Designing an antibody Fv against a methionine--tRNA ligase domain

The target was the tRNA-binding domain of Helicobacter pylori methionine--tRNA ligase: DFKKVEIKVGLIKEAQRIEKSNKLLRLKVDLGENRLRQIISGIALDYEPESLVGQMVCVVANLKPAKLMGEMSEGMILAVRDNDNLALISPTREKIAGSLIS

The starting Fv, with VH and VL each numbered sequentially, was: VH: QVQLVQSGAEVKKPGASVKVSCKASGYTFTSYIIHWVRQAPGQGLEWMGYIMLFSGLTKYAQNFQDRVTMTRDTSISTAYMELSRLRSDDTAVYYCAREFNESGGDELDYWGQGTTVTVSS VL: DIVMSQSPSSLSASVGDRVTITCKSSQSLLNRRNGNNYLAWYQQKPGKSPKLLIYWASNRASGVPDRFSGSGSGTDFTLTISSLQPEDFATYYCQQAYIYGTFGQGTKLEIK

This is the structural model for those sequences.
């Protein structure tokens, strides 16, 4: 199952709150594709948008696009929740946007 | 037409676990959030938590945090709630409900029929 | 945690009466970014699942009759039924829908 899922390093270039949702952020993420992907992520209660710009994250990049609260999402940002705390998963060293994770 | 159909009634002993299923139809499953709410006999509604069906991310009410697990299987459009270390005061009707997408808050527009869980020795 | 308090716990009324039910939250339900108060009202009949009536304190959900109205802001909210019908005898719950959606204890509306 892991081999069927493509996980890549992404660089968050833009982050905005979605006015119709208390839970979702709109992210524009560079995956090395000569365009930014819009990714909708359920982290608004845990992160301020301003703190996310410039952060490296892990992205499931080969999911079928999905509509979340009327917004299209082209991937999934990986996160872990420990009790009431959510943390994004990031490389421990700086990597090139679009690098494949294995 | 939107439907949430839950698994059938359960009778459990104290200390056991129960896993309730909630099968969705009539809409795009992963585009929504499913909440779980319970209601003890003659009592009001008690929010237990939610699961974001696209990502699997969850949030649990504080008093269920250490005993509840919410999961989903996107291949069969089904959400699950498991409550462990059952006590007699966990006897209740357990509902799954879909988050209302017109407001952006925790309002719930479609509810399952409820699953009665009875915990007795 | 946001605590929701409803009053009264029960009331009796006749068809045609005007009824009000109040709900108070321990914290403001106003989302400062969009100006909406995240307070919802539900109707539940015996043996049935709850039905969403009102969201954002005053907006009727689709298919809800005009006799149901909601008002209030911040921490104090009211559900009004302007002219009771036979099908309105039920239990009513408020819910704070702002963060981690918790419910009031309910108000049982009975036929007099």
């Amino acid at each position: 199952d892991f081999k069927k899922v493509e996980i890549k390093v992404g660089l968050i270039k833009e982050a905005q709150r979605i006015e119709k949702s208390n839970k979702l952020l709109r992210l524009k993420v560079d995956l090395g594709e000569n365009r930014l992907r819009q990714i909708i992520s359920g982290i608004a209660l845990d992160y301020e948008p301003e703190s996310l710009v410039g952060q490296m994250v892990c992205v499931v990049a080969n999911l079928k696009p999905a509509k979340l609260m009327g917004e299209m999402s082209e991937g999934m940002i990986l996160a872990v929740r420990d009790n009431d705390n959510l943390a994004l998963i990031s490389p421990t060293r700086e990597k090139i946007a679009g690098s494949l994770i294995s | 037409q939107v439907q949430l159909v839950q698994s059938g009634a359960e009778v459990k002993k104290p200390g056991a676990s129960v896993k309730v299923s909630c099968k969705a139809s009539g809409y795009t499953f992963t585009s929504y959030i499913i909440h779980w709410v319970r209601q003890a006999p003659g009592q009001g509604l008690e929010w237990m938590g939610y699961i974001m069906l696209f990502s699997g991310l969850t949030k649990y009410a504080q008093n269920f945090q250490d005993r509840v697990t919410m999961t989903r299987d996107t291949s069969i459009s089904t959400a699950y709630m498991e409550l462990s270390r059952l006590r007699s005061d966990d006897t209740a009707v357990y509902y799954c409900a879909r988050e209302f997408n017109e407001s952006g808050g925790d309002e719930l527009d479609y509810w399952g029929q409820g699953t009665t869980v009875t915990v007795s020795s | 945690d946001i605590v929701m308090s409803q009053s009264p716990s029960s009331l009796s009324a006749s068809v045609g009466d005007r009824v009000t039910i109040t709900c108070k939250s321990s914290q403001s339900l106003l989302n400062r970014r969009n100006g909406n108060n995240y307070l919802a009202w539900y109707q539940q009949k015996p043996g049935k699942s709850p039905k969403l009536l009102i969201y954002w304190a005053s907006n009727r959900a689709s298919g809800v009759p005009d006799r149901f109205s909601g008002s209030g802001s911040g921490t104090d909210f009211t559900l009004t039924i302007s002219s009771l019908q036979p099908e309105d005898f039920a239990t009513y719950y408020c819910q704070q829908a702002y963060i981690y959606g918790t419910f009031g204890q309910g108000t049982k509306l009975e036929i007099k």

All structures and changes in binding described here were computed predictions, and none was checked by experiment.

The first variant combined VH M52->L, VH E99->S, VL G35->R and VL Y98->H, and was predicted to impair binding severely. In the starting template, VH M52 lay against target K23 and G42, and VH E99 formed a salt bridge with that same lysine. VL Y98 hydrogen-bonded to target N22 through its backbone, while VL G35 had no steady contact. The variant could not be placed reliably on the target. Losing a charge partner for target K23 was a plausible cause, although the four mutations could not be separated.

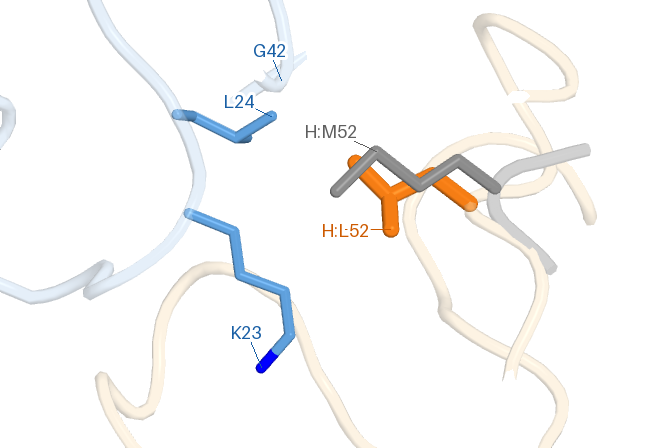
VH M52->L beside target K23, L24 and G42, with the old side chain in gray, the new one in orange and target residues in blue. Each close-up shows one of several predicted models, with close polar atoms joined by dashes; only those that persist from model to model count as bonds in the text.

VH S31->T, VH F54->M, VH N101->D and VL Y98->A were together predicted to be highly damaging. VH S31 had hydrogen-bonded to the backbone of target K67, the VH F54 ring had covered target A66, L68 and G75, and VH N101 had rested on target M69. No dependable bound structure emerged. Replacing a flat ring with a flexible chain and putting a charge beside a methionine may both have suited this largely nonpolar patch poorly.

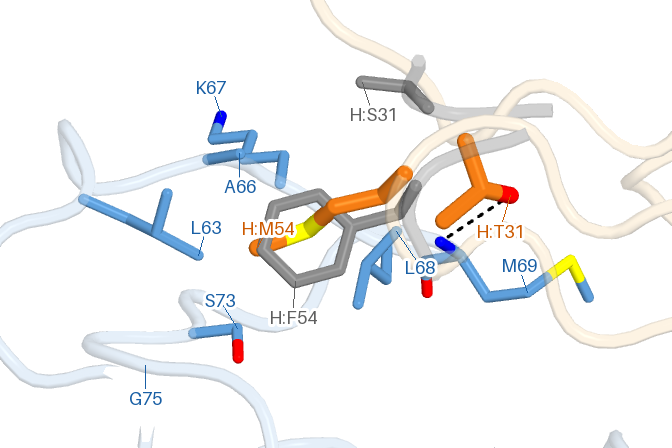
VH F54->M and VH S31->T near target A66, K67, L68 and G75.

A set of larger side chains, VH S31->Y, I33->W, F54->W and G104->H, was predicted to be strongly deleterious. In the template, VH S31 and F54 met the target around K67, VH I33 touched target K23, and VH G104 made backbone-to-backbone hydrogen bonds with target K20 and N22. The new contacts could not be established. Crowding was a reasonable suspicion, particularly at the glycine, since closely paired backbones often leave little room for a side chain.

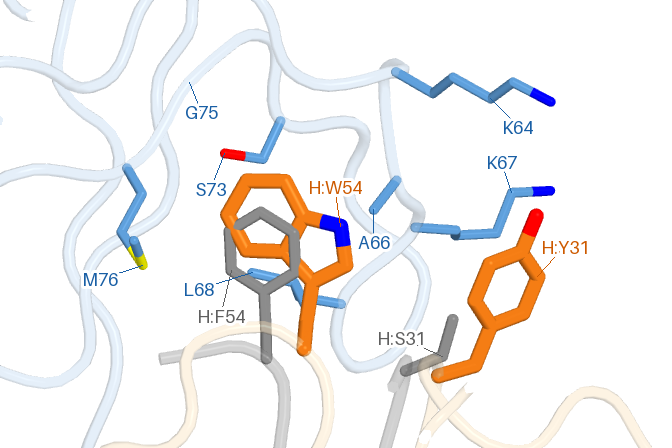
VH F54->W and VH S31->Y near target A66, K67, L68, G75 and M76.

With VH G104->F, VH D106->Q, VL N31->L and VL Y100->F, binding was predicted to be greatly impaired, and the starting design remained the template. Neutral glutamine could not reproduce the salt bridge from VH D106 to target K23, and phenylalanine added bulk where VH G104 had approached the target backbone. VL N31 had hydrogen-bonded to target N22, and VL Y100 had leaned on target L45. Without a credible model of the complex, the VH mutations were only the likelier suspects.

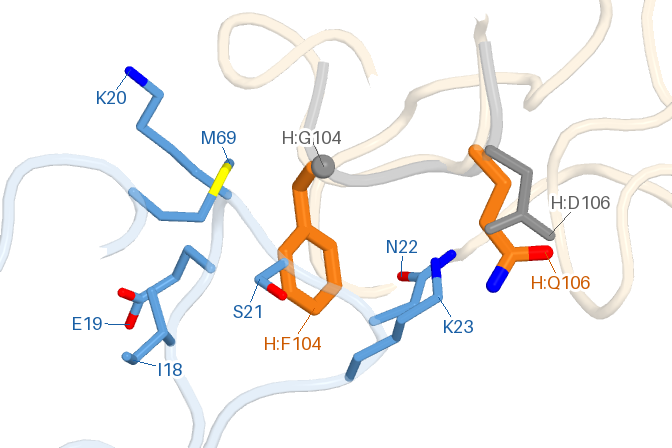
VH G104->F and VH D106->Q laid onto the template's pose, with target I18 through K23 and M69.

The pair VL N31->L and VL Y100->K was predicted to improve binding and became the template. VL L31 gave up the hydrogen bond to target N22 and only grazed target E19. At VL position 100, packing against target L45 gave way to a salt bridge with target D84. Elsewhere, VH K59 gained contact with target L45 and a salt bridge with target D46, and VH M52 reached target L24. Better pairing of lysines with the target's acidic residues probably outweighed the lost hydrogen bond.

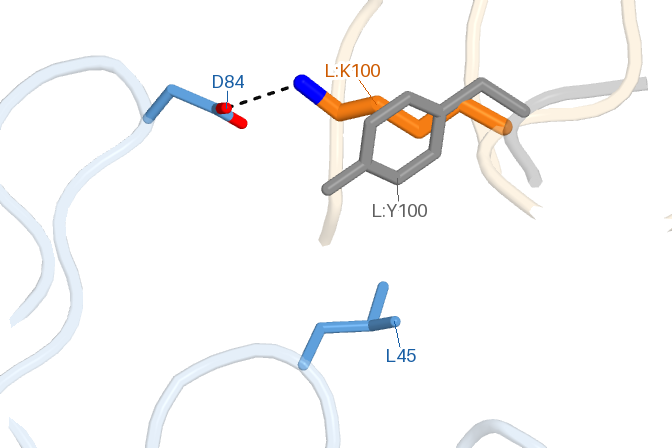
VL Y100->K with target L45 and D84.

The next variant carried VH T58->Y, VH E102->Q, VH D106->A and VL Y38->E, a combination predicted to be very damaging. In the template, VH T58 hydrogen-bonded to target R81, the VH E102 backbone bonded to target K20, and VL Y38 bonded to that lysine's backbone. The variant's binding geometry was unresolved. Alanine removed the VH D106 charge that had paired with target K23, which may have contributed, though the size and charge changes at the other positions could also have mattered.

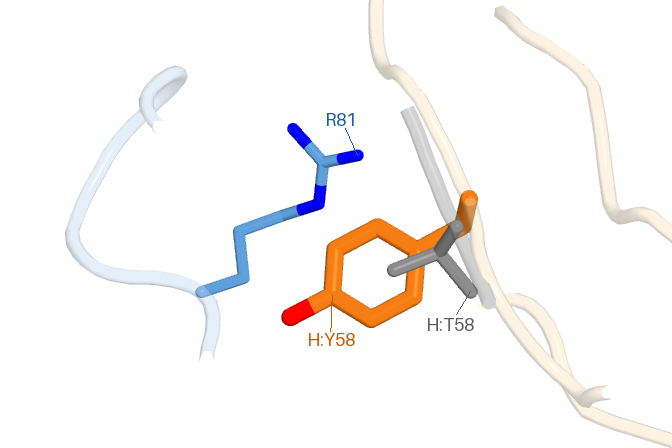
VH T58->Y with target R81.

On its own, VH N101->Q was predicted to be neutral, and the template stayed as it was. Glutamine lay against target M69 just as asparagine had, while VL R33 lost its packing with target E19. The position apparently accepted an amide one methylene longer without profiting from the extra reach.

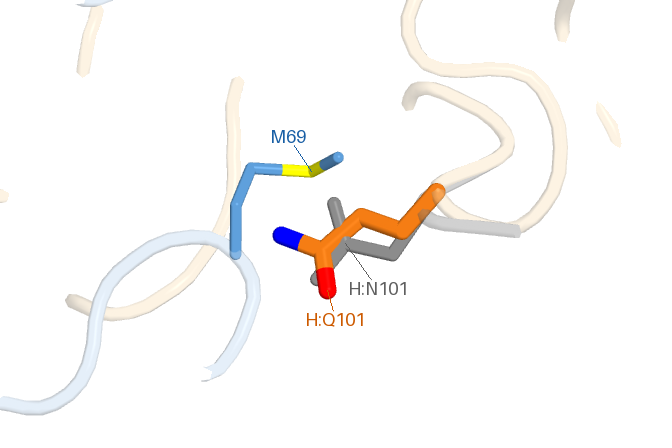
VH N101->Q with target M69.

Introducing VH G105->W and VH D106->Y was predicted to impair binding sharply. VH G105 had only brushed target K23, whereas VH D106 had formed a salt bridge with it. No trustworthy arrangement of the complex was found. Two large aromatic residues probably fitted poorly in this glycine-rich stretch of CDR-H3, and neither could replace the negative charge.

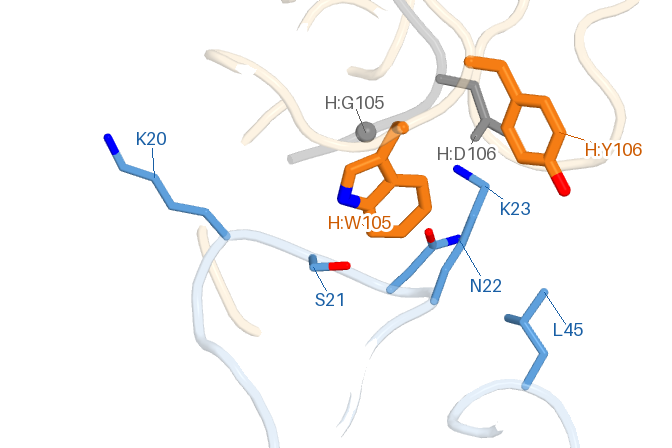
VH G105->W and VH D106->Y near target K20, S21, N22, K23 and L45.

Four mutations in CDR-H2, VH Y50->L, M52->Q, F54->Y and L57->Q, were predicted to be severely deleterious. The original residues formed a mostly hydrophobic surface: VH Y50 and M52 against target K23, VH F54 against target A66 and L68, and VH L57 against target G42 and L86. The variant settled into no clear binding mode. Polar groups are costly to bury without hydrogen-bond partners, so the two glutamines and the added hydroxyl may have been poor substitutes here.

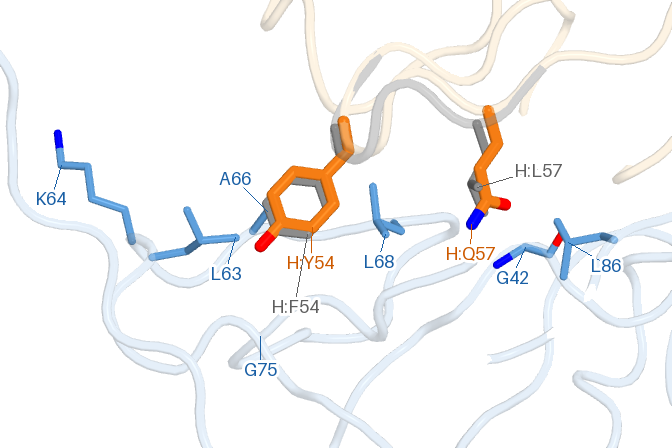
VH F54->Y and VH L57->Q near target G42, L63, A66, L68 and L86.

The single reversion VL K100->Y was predicted to impair binding, so lysine was retained. Tyrosine returned to target L45 at the expense of the salt bridge with target D84, and VH K59 lost its own contact with target L45. Because VL L31 stayed in place, this comparison isolated position 100. Lysine seemed preferable for its charge, and perhaps also because it left target L45 available to VH K59.

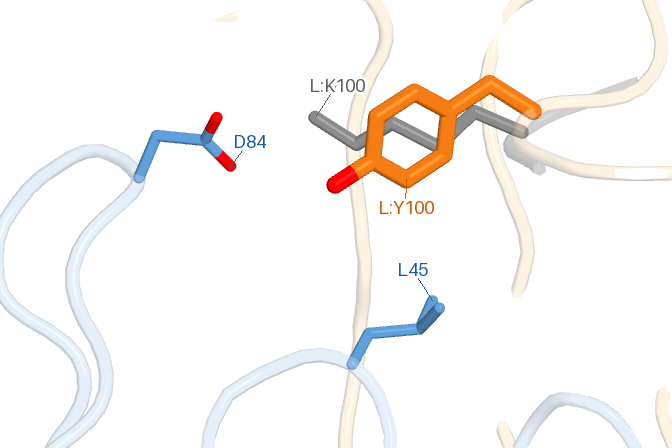
VL K100->Y with target L45 and D84.

VH K59->R together with VH G105->D was predicted to be damaging. Arginine kept the contact with target L45 and the salt bridges with target D46 and D84, but lost a hydrogen bond to the D84 backbone and brought its charge near target R81. VH D105 traded a glancing contact with target K23 for a hydrogen bond to the target N22 backbone. The VH T58 backbone gained a bond to target R81, while packing was lost between VH Q65 and target D84 and between VL R33 and target E19. Repulsion and lost packing may have outweighed the new bonds, but neither mutation was tested alone.

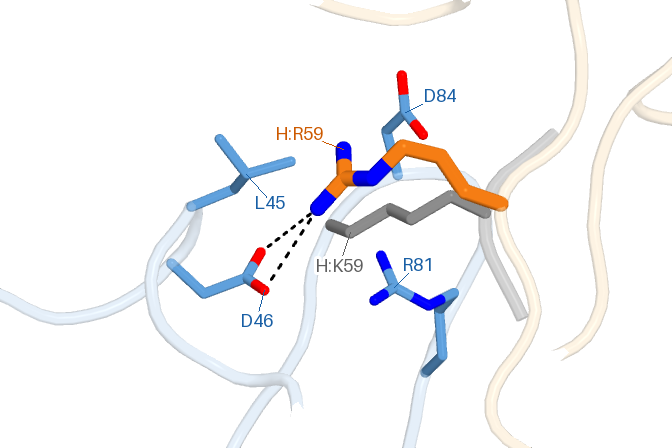
VH K59->R among target L45, D46, R81 and D84.

For VH M52->F, F54->V, L57->V and K59->W, the prediction was a large impairment of binding. Tryptophan could not maintain the VH K59 salt bridges to target D46 and D84. The valines shortened side chains that had reached target A66, L68 and L86, and a rigid ring replaced the adaptable methionine beside target K23, L24 and G42. The complex could not be modelled with confidence, so a mismatch in both charge and shape remained an inference.

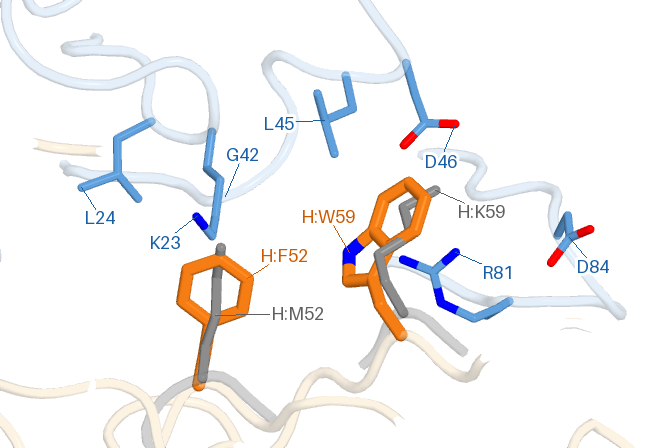
VH K59->W and VH M52->F near target K23, L24, G42, L45, D46 and D84.

A variant with VH N101->Q, VL R33->Q, VL N34->S and VL Y98->L was predicted to be beneficial, and all four mutations entered the template. VL R33 had held a positive charge close to target R17. Glutamine removed that charge, kept the packing with target R17 and E19 and the bonds to the target E19 and S21 backbones, and added one to the target I18 backbone. VL S34 still touched target E19 but no longer bonded to its backbone. VL L98 preserved the backbone bond to target N22, which gained VH D106 and VL A97 as partners, and VH Q101 stayed on target M69. Relief of repulsion was an attractive explanation, but only the VH mutation, neutral by itself, had been examined separately.

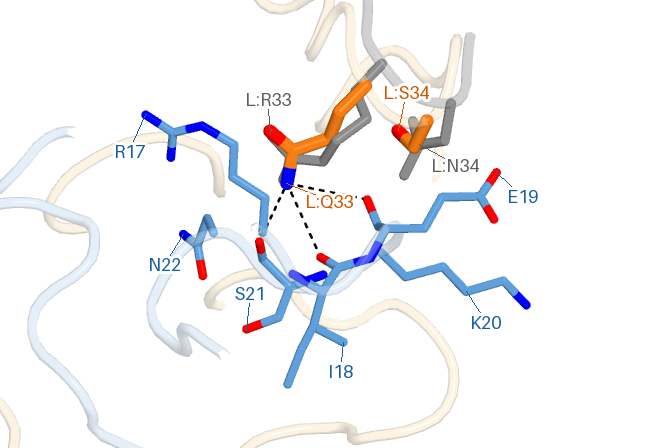
VL R33->Q and VL N34->S along target R17 through N22.

Combining VH L57->F, VH G104->N, VL Q33->R and VL I99->A was predicted to be strongly damaging. VH L57 had rested on target L86, VH G104 had paired with the target N22 backbone, and VL I99 had made only slight contact with target N22. No reliable placement was obtained. Returning arginine to the neighborhood of target R17 may have restored the repulsion, and replacing the glycine may have distorted CDR-H3.

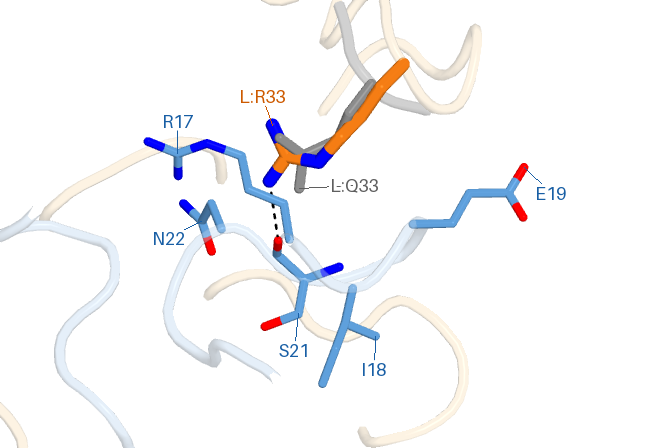
VL Q33->R with target R17, I18, E19, S21 and N22.

VH S103->A alone was predicted to be advantageous and was kept. Serine and alanine both made only marginal contact with target K20, so the residue's own contacts did not explain the gain. Nearby, however, the backbones of VH E102 and G105 gained hydrogen bonds to target K20 and K23, respectively. Alanine may have favored a loop conformation that presented these backbone groups better.

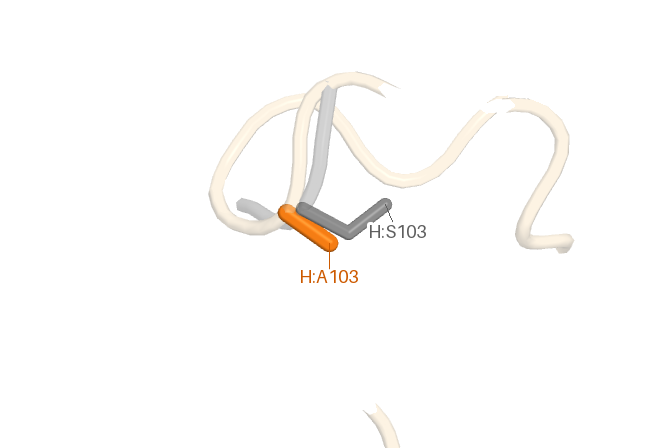
VH S103->A, with no target residue close enough to be drawn.

The best design carried VH N101->Q and S103->A with VL N31->L, R33->Q, N34->S, Y98->L and Y100->K. It had a confidently modelled interface and was predicted to bind far better than the starting Fv: VH: QVQLVQSGAEVKKPGASVKVSCKASGYTFTSYIIHWVRQAPGQGLEWMGYIMLFSGLTKYAQNFQDRVTMTRDTSISTAYMELSRLRSDDTAVYYCAREFQEAGGDELDYWGQGTTVTVSS VL: DIVMSQSPSSLSASVGDRVTITCKSSQSLLLRQSGNNYLAWYQQKPGKSPKLLIYWASNRASGVPDRFSGSGSGTDFTLTISSLQPEDFATYYCQQALIKGTFGQGTKLEIK

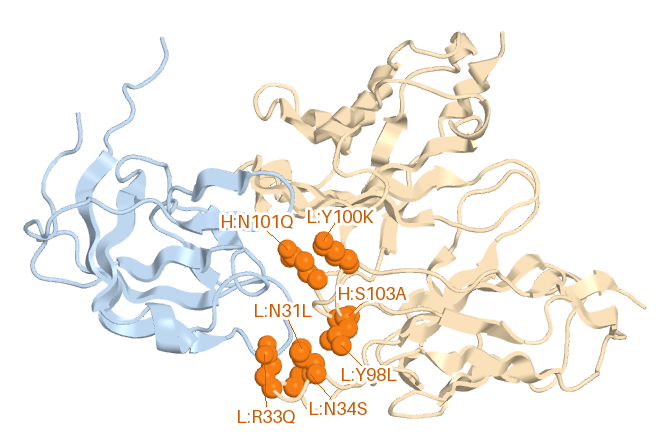
The whole final complex, with the target in pale blue, the Fv in pale orange and side chains that differ from the start as orange spheres.

Overall, the predictions favored a binder that surrounded target K23, with acidic side chains at VH 99 and 106 and packing from VH I33, Y50 and M52. They favored small residues at VH 103 to 105, where CDR-H3 used its backbone to engage target K20, N22 and K23. Hydrophobic VH F54 and L57 covered target L63, A66, L68 and L86, and a neutral hydrogen-bonding residue at VL 33 appeared to suit the stretch from target R17 to S21. Lysine was favored at VH 59, beside target D46, and at VL 100, although neither salt bridge to target D84 appeared in the final model.

The predictions argued against removing the acids around target K23, enlarging VH G104 or G105, making the CDR-H2 surface polar, and placing positive charge close to target R17 or R81. These cautions came from variants with several mutations, so they applied more firmly to the combinations than to any single residue.